# A nanobody against a Planctomycetales Hpt domain

Target, an Hpt domain-containing protein from a Planctomycetales bacterium: MKPTEDVLDREAALSAALHDPSLLSQLVGLFAGYYPGLLDDIRDAVSAQDSVQVRETVHRLKGAIGTFHSREAFQTARKLEAMAKDGELADAMLTYRQLAEQVLTLAAVLDHLVLELQSETANG

Starting nanobody: QVQLVESGGGLVQAGGSLRLSCAASGFTSRRVLMRWYRQAPGKEREWVAAIAEINGRTYYADSVKGRFTISRDNAKNTVYLQMNSLKPEDTAVYYCNVLAYSGGGTRADYWGQGTQVTVSA

This is the structural model for those sequences.
Amino acid sequence: MKPTEDVLDREAALSAALHDPSLLSQLVGLFAGYYPGLLDDIRDAVSAQDSVQVRETVHRLKGAIGTFHSREAFQTARKLEAMAKDGELADAMLTYRQLAEQVLTLAAVLDHLVLELQSETANG
Amino acid sequence: QVQLVESGGGLVQAGGSLRLSCAASGFTSRRVLMRWYRQAPGKEREWVAAIAEINGRTYYADSVKGRFTISRDNAKNTVYLQMNSLKPEDTAVYYCNVLAYSGGGTRADYWGQGTQVTVSA
Repeated sequence: MKPTEDVLDREAALSAALHDPSLLSQLVGLFAGYYPGLLDDIRDAVSAQDSVQVRETVHRLKGAIGTFHSREAFQTARKLEAMAKDGELADAMLTYRQLAEQVLTLAAVLDHLVLELQSETANG
Repeated sequence: QVQLVESGGGLVQAGGSLRLSCAASGFTSRRVLMRWYRQAPGKEREWVAAIAEINGRTYYADSVKGRFTISRDNAKNTVYLQMNSLKPEDTAVYYCNVLAYSGGGTRADYWGQGTQVTVSA
């Protein structure tokens, strides 16, 4: 199997930060502080079969993911949100696990991008 | 050329332990995540654990939290998966994976050959 090309669009993420590495670093820092609690809340809501809470917490995470134009994580969040809207939570834990992996991957890729940009600035 | 070589698999009784190793070589790109996946017969490959290159932060699938520990030895370019309290449900081929950054938003995944873990009741 081949690499997933939708984890992060580097140019789109830079554009969202106005091509300002400092702003990107701040946005990534806010995301890093925000997503772990949201993932915990989603997991707990799925375990409780609370479709309203799943929909609400997934919607917030989806917005945060959208800041960075992460197609795969965004699509998985949309899927879980739709399952919650329909009240069809039978397979929601599986979808949550996929989402959690993708968000953790996104966060690691964003941290790496920020470091690269800081290294480029330090050499300039 | 990139090579990932897993070792440490085998047959173990339920409640036992195994330690998997993944030796990595040949990377010219910066690695982002080092991960373990597993695939049981007739099931889709599932993510198990990850460790981030930049800061060493670890992540676990809910099914293995508290039982499995991922770690690394950067001097040896090796990633480990310590598996404790093994259950028959952990029976699978375990794959080492590295995500490397290729620029432009494209990631490159590298996979090892896999190592069999069999947990008998």

The site is a largely helical surface, centred on the target stretch from Glu101 to Leu115. In the starting design, nanobody Arg35 and Tyr37 engage target Glu101, while nanobody Arg30, Ile54 and Tyr101 gather around target His112. Numbering is sequential along each chain and follows no antibody scheme.

All structures and binding effects here are predictions, and none of these nanobodies has been made or tested. Each variant is built from, and compared with, the parent sequence, meaning the best design up to that point. Replacements are always in the nanobody, and target residues are identified as such.

## The loops and the central helix

Val32→Ile + Asp109→Glu alters a CDR1 residue that grazes target Ala108 and Val109, and a CDR3 residue with no steady partner. The variant is expected to be a weaker binder. No reliable pose emerges, so contacts cannot explain the result, although space at position 32 may be limited.

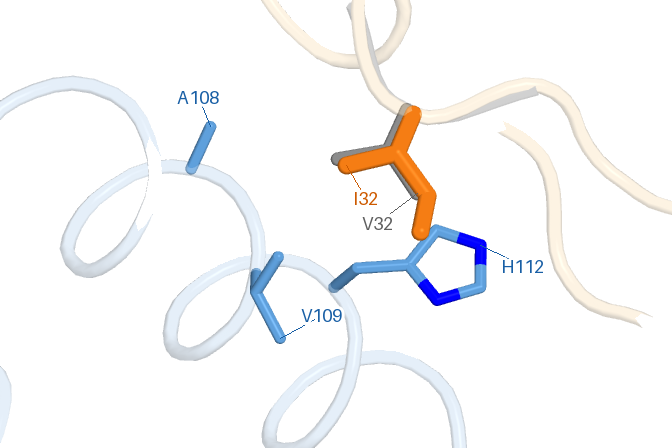
Val32→Ile is overlaid on the parent pose near target Ala108, Val109 and His112, with the old side chain gray, the new one orange and target residues blue. Only one of the repeated predictions is pictured each time, with dashes for its possible hydrogen bonds; some don't hold up in repeat predictions, and the text doesn't count them.

In Ala52→Asn + Arg107→Lys, the CDR2 alanine has no lasting contact, while the CDR3 arginine lies against target Thr4 and Val7 and forms a salt bridge with target Glu72. A stronger binder is expected, and this becomes the parent sequence. The pose shifts: Asn52 rests on target Ala108 and hydrogen-bonds to target Asp111, while Lys107 meets target Thr4 and Val109, with a backbone hydrogen bond to the threonine. These contacts apparently outweigh the loss of salt bridges to target Glu72 and, from nanobody Arg35, to target Glu101.

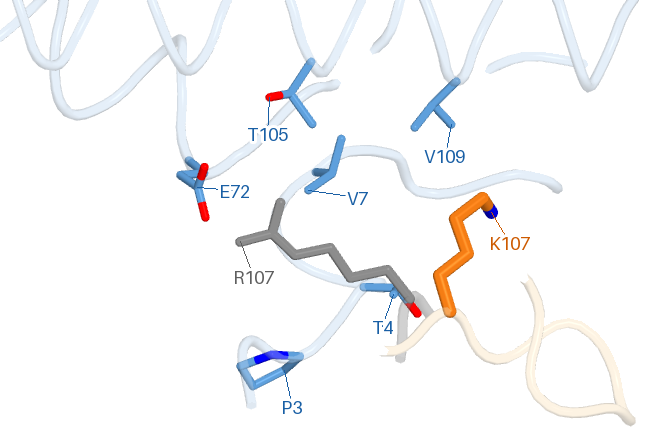
Arg107→Lys is shown with target Thr4, Val7, Glu72 and Val109.

Leu33→Tyr + Asn55→Tyr replaces a CDR1 leucine lying on target Thr105 and Ala108, and a CDR2 asparagine hydrogen-bonded to target Asp111. This variant is expected to be a much weaker binder. Its placement is uncertain; either ring could be too large for a position so near the helix.

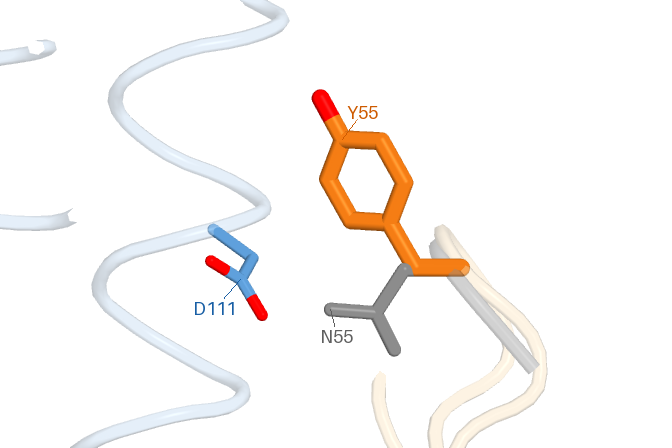
Asn55→Tyr is overlaid on the parent pose beside target Asp111.

Leu99→Gly + Asp109→Ile changes two lightly engaged CDR3 residues. The leucine brushes target Thr4, Thr105 and Val109, and the aspartate brushes target Met1 and Lys2. The expectation is a far weaker binder, with no dependable pose. Such faint contacts explain little, but glycine may loosen the loop.

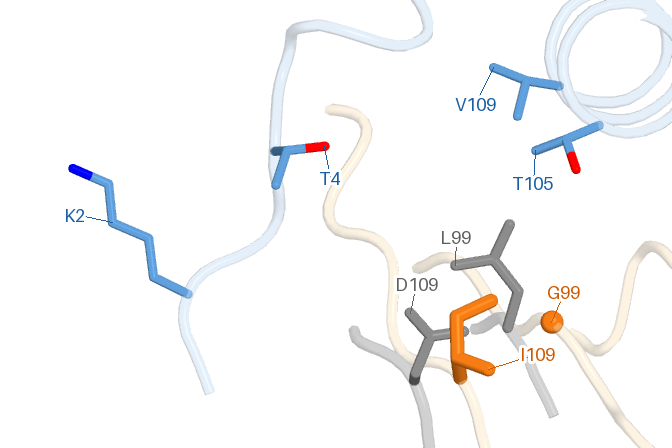
Leu99→Gly + Asp109→Ile is shown with target Lys2, Thr4, Thr105 and Val109.

## Around target Asp111 and His112

Ile54→Met + Tyr101→Ala involves two neighbours of target His112. Ile54 in CDR2 also covers target Asp111 and Leu115, while Tyr101 in CDR3 both lies against the histidine and hydrogen-bonds to it. The result is expected to be a much weaker binder, and the model cannot place it reliably. Losing a ring and exchanging a branched side chain for a flexible one may leave the histidine poorly enclosed.

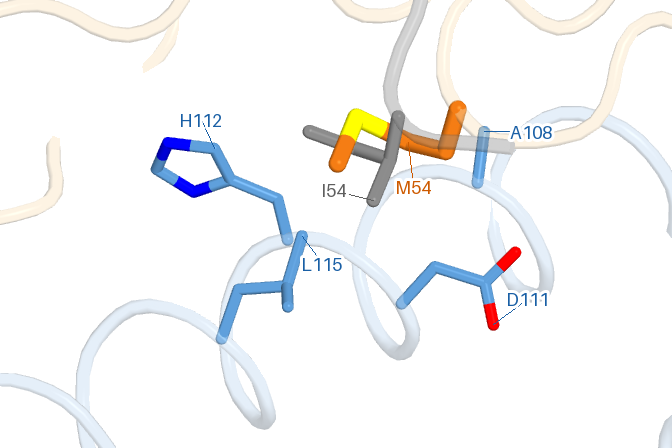
Ile54→Met is shown with target Ala108, Asp111, His112 and Leu115.

Ile54→Met + Tyr59→Thr pairs the same replacement with one at a CDR2 tyrosine that hydrogen-bonds to target Tyr35 and rests on target Leu104. Again a far weaker binder is expected, without a settled pose. Methionine is the common suspect, but threonine also removes much of a contacting surface.

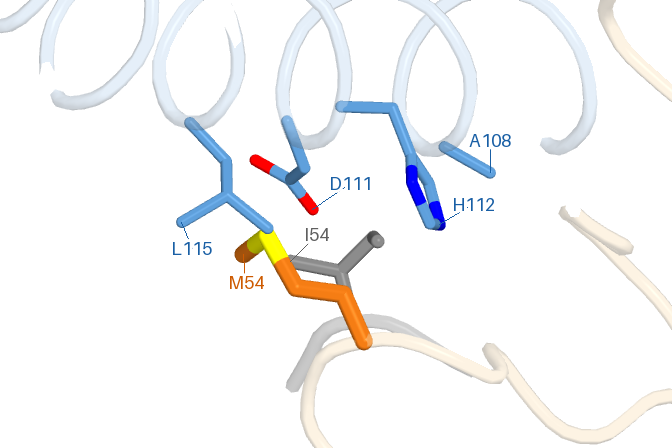
Ile54→Met is shown among target Asp111, His112 and Leu115.

Asn52→Gln + Leu99→Arg lengthens the amide that touches target Ala108 and Asp111, and puts a charge where leucine skims target Thr4, Thr105 and Val109. The variant is expected to be a markedly weaker binder. No convincing complex is found. Glutamine may overreach the aspartate, or arginine may fit poorly in its uncharged surroundings.

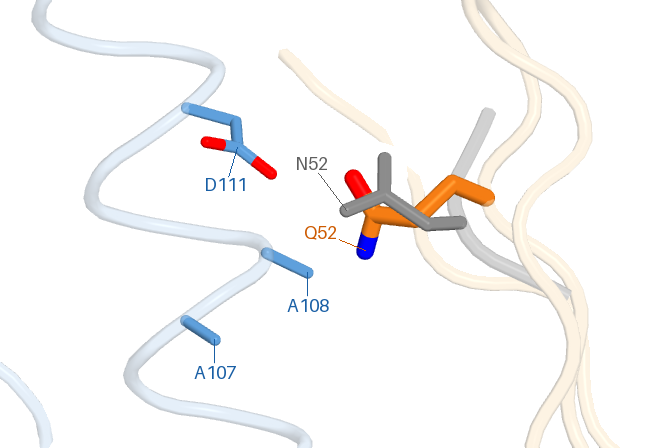
Asn52→Gln is overlaid on the parent pose near target Ala107, Ala108 and Asp111.

Tyr101→Phe + Asp109→Glu removes the hydroxyl from the ring bonded to target His112 and extends the acid near target Met1 and Lys2. Here the expectation is a weaker binder. Phe101 sits against target Val109 and His112 without the hydrogen bond, and Glu109 finds no steady partner. Nanobody Val32 and Lys107 also lose target Val109, and the backbone bond to target Thr4 disappears, so the cost may be spread across the loops.

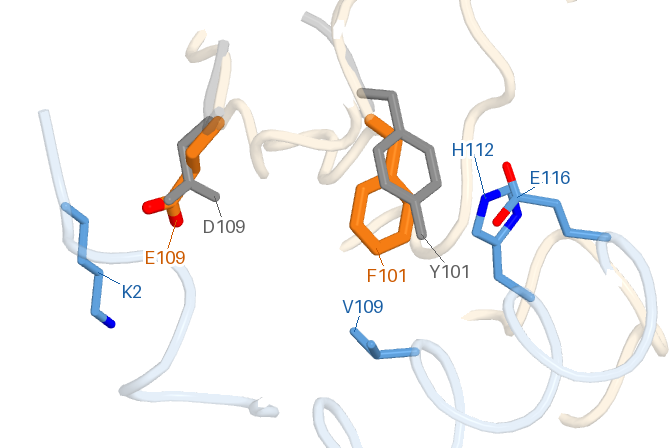
Tyr101→Phe + Asp109→Glu is shown with target Lys2, Val109, His112 and Glu116.

## From target Glu101 to Leu115

Arg30→Tyr + Leu33→Ile changes CDR1 where arginine lies along target His112 and Leu115, and leucine along target Thr105 and Ala108. This is expected to be a far weaker binder, and its pose is unresolved. Even isoleucine could disturb a close fit by branching nearer the backbone, though the tyrosine may equally be responsible.

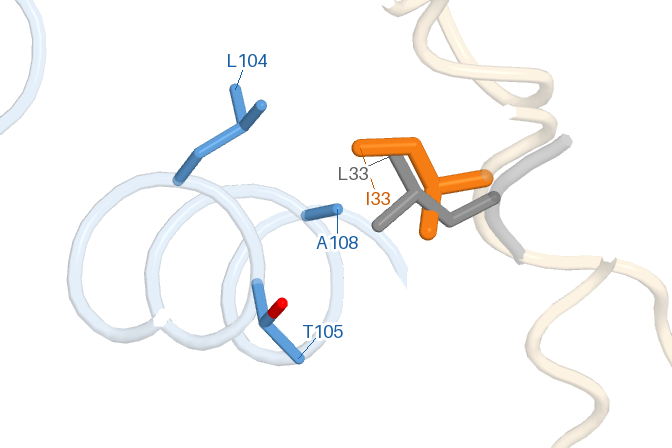
Leu33→Ile is shown with target Leu104, Thr105 and Ala108.

In Arg35→Trp + Gly103→Arg, the CDR1 arginine now only grazes target Glu101 and Thr105, and the CDR3 glycine has no steady contact. The variant is expected to be a much stronger binder and becomes the parent sequence. Trp35 lies against target Glu101 and Leu104, whereas Arg103 finds no regular partner. Nanobody Glu46 gains a salt bridge to target Arg97, and nanobody Trp47 and Arg57 hydrogen-bond to the backbone of target Arg97 and Ala32, respectively. Lys107 loses its bond to target Thr4 and its contact with target Val109. The broad indole plausibly seats the nanobody better, although its effect is not separated from that of Arg103.

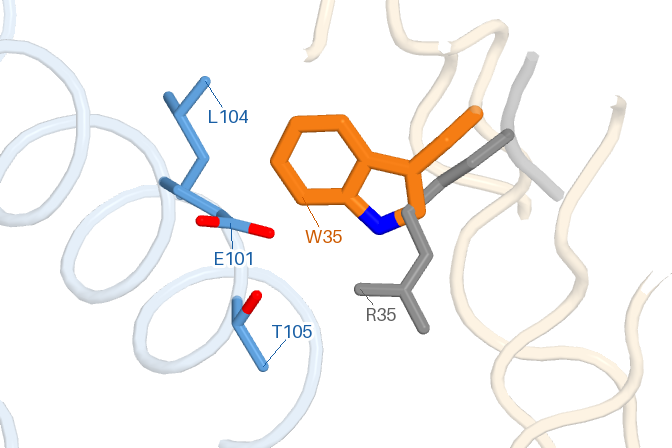
Arg35→Trp is shown with target Glu101, Leu104 and Thr105.

Glu53→Val + Lys107→Arg alters a CDR2 residue with no stable contact and a lysine that now just brushes target residues Thr4 to Val7. A far weaker binder is expected, with no trustworthy pose. The contacts offer no explanation, and the starting design did accommodate arginine at 107.

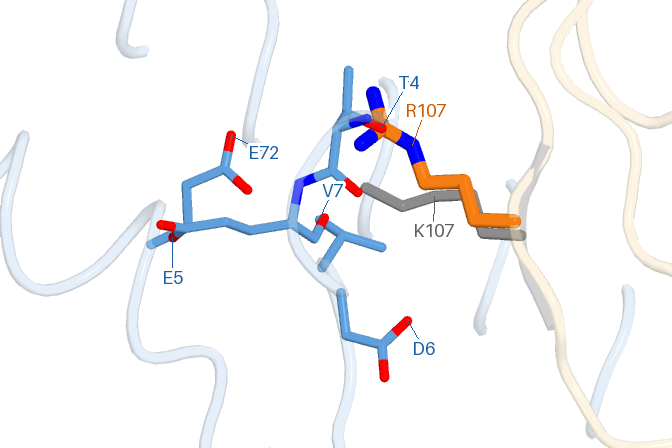
Lys107→Arg is overlaid on the parent pose near target Thr4, Glu5, Asp6, Val7 and Glu72.

Asn52→Val + Leu99→Ile replaces the asparagine at target Ala108 and Asp111, along with the leucine skimming target Thr105 and Val109. The variant is expected to be a much weaker binder and cannot be placed with confidence. Valine has no side-chain hydrogen-bond donor for the aspartate, which is one likely cost.

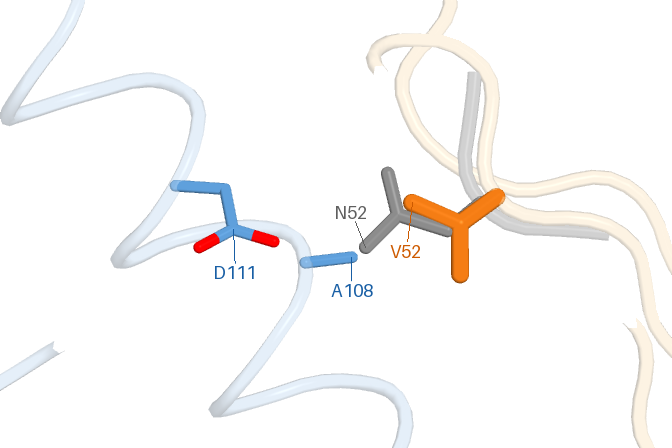
Asn52→Val is shown with target Ala108 and Asp111.

Arg30→Met + Val32→His changes two CDR1 residues touching target His112, with the valine also resting on target Ala108. The expectation is a substantially weaker binder. No clear pose results; histidine may crowd the helix, and methionine may substitute poorly for the longer, charged arginine.

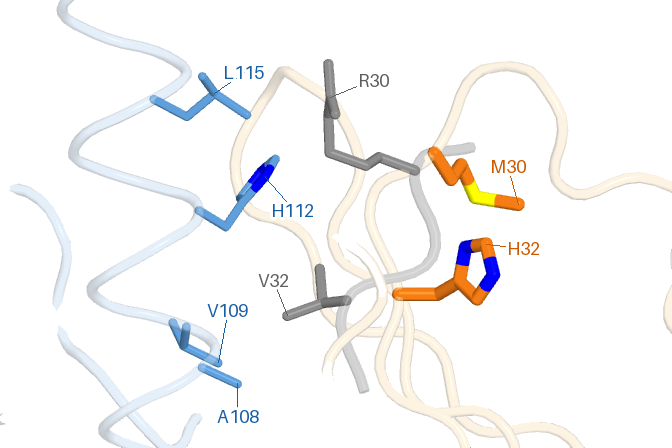
Arg30→Met + Val32→His is overlaid on the parent pose near target Ala108, Val109, His112 and Leu115.

Val32→Gln + Asp109→Asn replaces that same valine and neutralizes an aspartate in marginal contact with target Met1. This too is expected to be a far weaker binder, of uncertain placement. Isoleucine, histidine and glutamine are all larger than valine, which suggests limited room at 32, although none is tried alone.

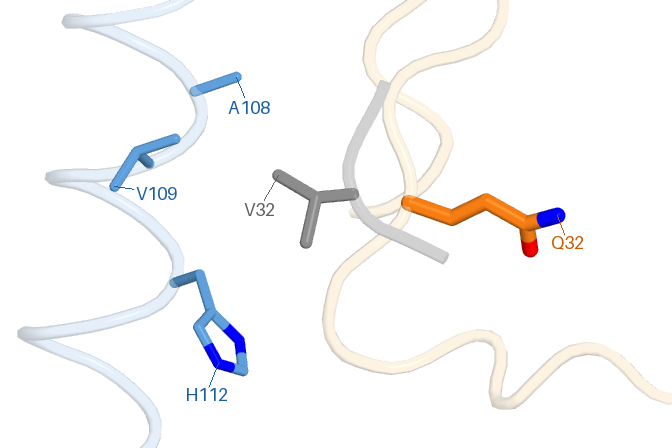
Val32→Gln is overlaid on the parent pose near target Ala108, Val109 and His112.

## The flanks at target Tyr35 and Thr4

In Tyr59→Phe + Lys107→Tyr, the original tyrosine touches target Tyr35 and Leu104 and hydrogen-bonds to the former, while the lysine skims target Thr4 to Val7. The variant is expected to be a stronger binder, and both replacements enter the parent sequence. Phe59 gives up the hydrogen bond but nestles against target Tyr35, Pro36 and Leu104. Tyr107 spans target Thr4, Val109 and His112, making a backbone hydrogen bond to the threonine and another hydrogen bond to the histidine. Nanobody Tyr101 loses contact with target Val109. Both new rings appear suited to their patches, so either could supply the gain.

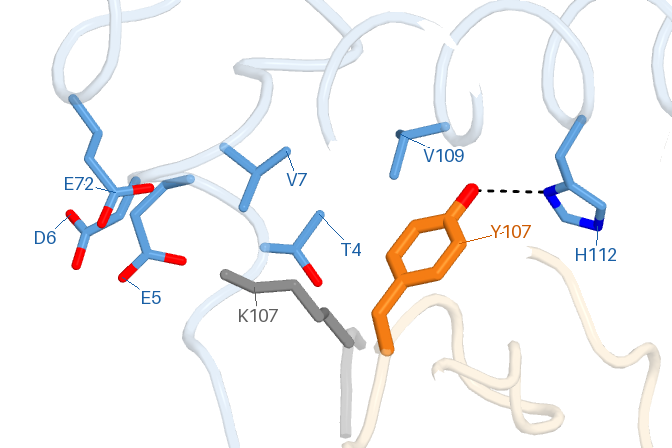
Lys107→Tyr is shown with target Thr4, Val7, Val109 and His112.

Phe59→Glu + Tyr107→Asp puts acids in place of the rings at target Tyr35, Pro36 and Leu104 and at target Thr4, Val109 and His112. A much weaker binder is expected. The nanobody adopts a different pose, in which Glu59 pairs with target Lys62 but lies near the like charge of target Glu81, and Asp107 has no steady contact. Carboxylates probably cannot replace the lost aromatic packing.

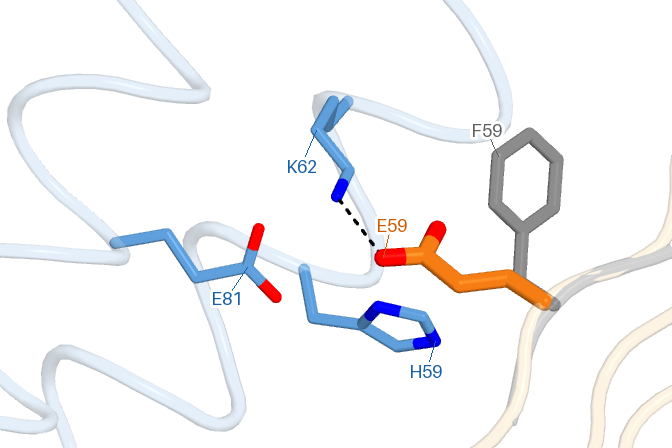
Phe59→Glu is shown with the parent laid onto the new pose, near target His59, Lys62 and Glu81.

Leu33→Asn + Asn52→Asp changes two residues on target Ala108, with the leucine also touching target Thr105 and the asparagine bonded to target Asp111. The variant is expected to be a far weaker binder, with no reliable pose. Asn33 offers less nonpolar surface, and Asp52 would probably repel the target aspartate.

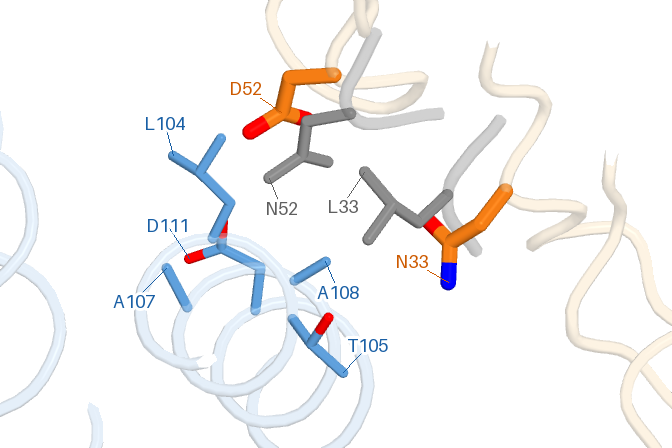
Leu33→Asn + Asn52→Asp is overlaid on the parent pose near target Thr105, Ala108 and Asp111.

Trp35→Arg + Tyr107→Leu removes the indole from target Glu101 and Leu104, and the phenol from target Thr4, Val109 and His112. The expectation is a much weaker binder. Arg35 regains its salt bridge to target Glu101, but Leu107 only grazes target Val109. Nanobody Val32 picks up that valine, while Phe59 loses target Pro36. The ion pair apparently cannot compensate for losing both rings.

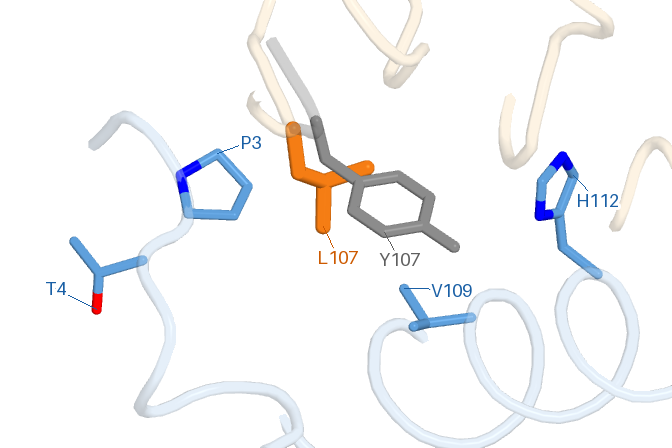
Tyr107→Leu is shown with target Pro3, Thr4, Val109 and His112.

## The whole interface

The best design carries Arg35→Trp + Ala52→Asn + Tyr59→Phe + Gly103→Arg + Arg107→Tyr. It has a confidently modelled interface and is expected to be a much stronger binder than the starting nanobody.

Its sequence is: QVQLVESGGGLVQAGGSLRLSCAASGFTSRRVLMWWYRQAPGKEREWVAAINEINGRTFYADSVKGRFTISRDNAKNTVYLQMNSLKPEDTAVYYCNVLAYSRGGTYADYWGQGTQVTVSA

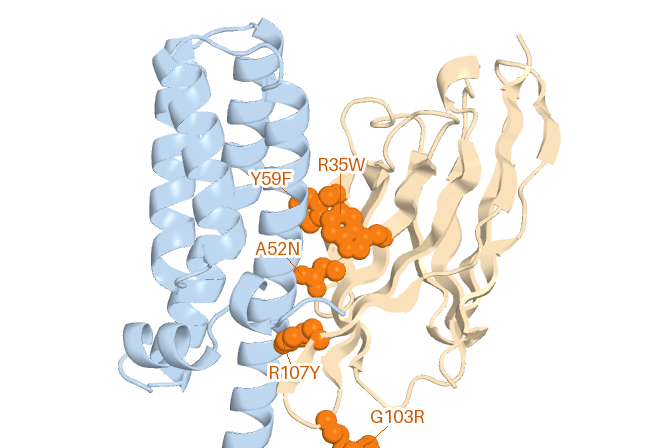
The final complex shows the target in pale blue and the nanobody in pale orange, with side chains that differ from the start as orange spheres.

Because replacements come in pairs, preferences at single positions remain inferences. The predictions favor aromatic coverage of target Glu101 and Leu104 by nanobody Trp35, Tyr37 and Trp47, with Phe59 extending to target Tyr35 and Pro36. Near target Ala108 they favor the compact, nonpolar Val32 and Leu33 of the nanobody. Target Asp111 is best served by short neutral hydrogen-bond donors, nanobody Asn52 and Asn55. Around target His112, the favored set is nanobody Arg30, Ile54, Tyr101 and Tyr107, the last also reaching target Thr4.

The predictions argue against extra bulk at nanobody positions 32, 33 and 55, an acid facing target Asp111, and small or acidic substitutes for the interface rings. They also counsel caution at nanobody Leu99 and Asp109: despite their faint contacts, every variant that changes either is expected to be a weaker binder.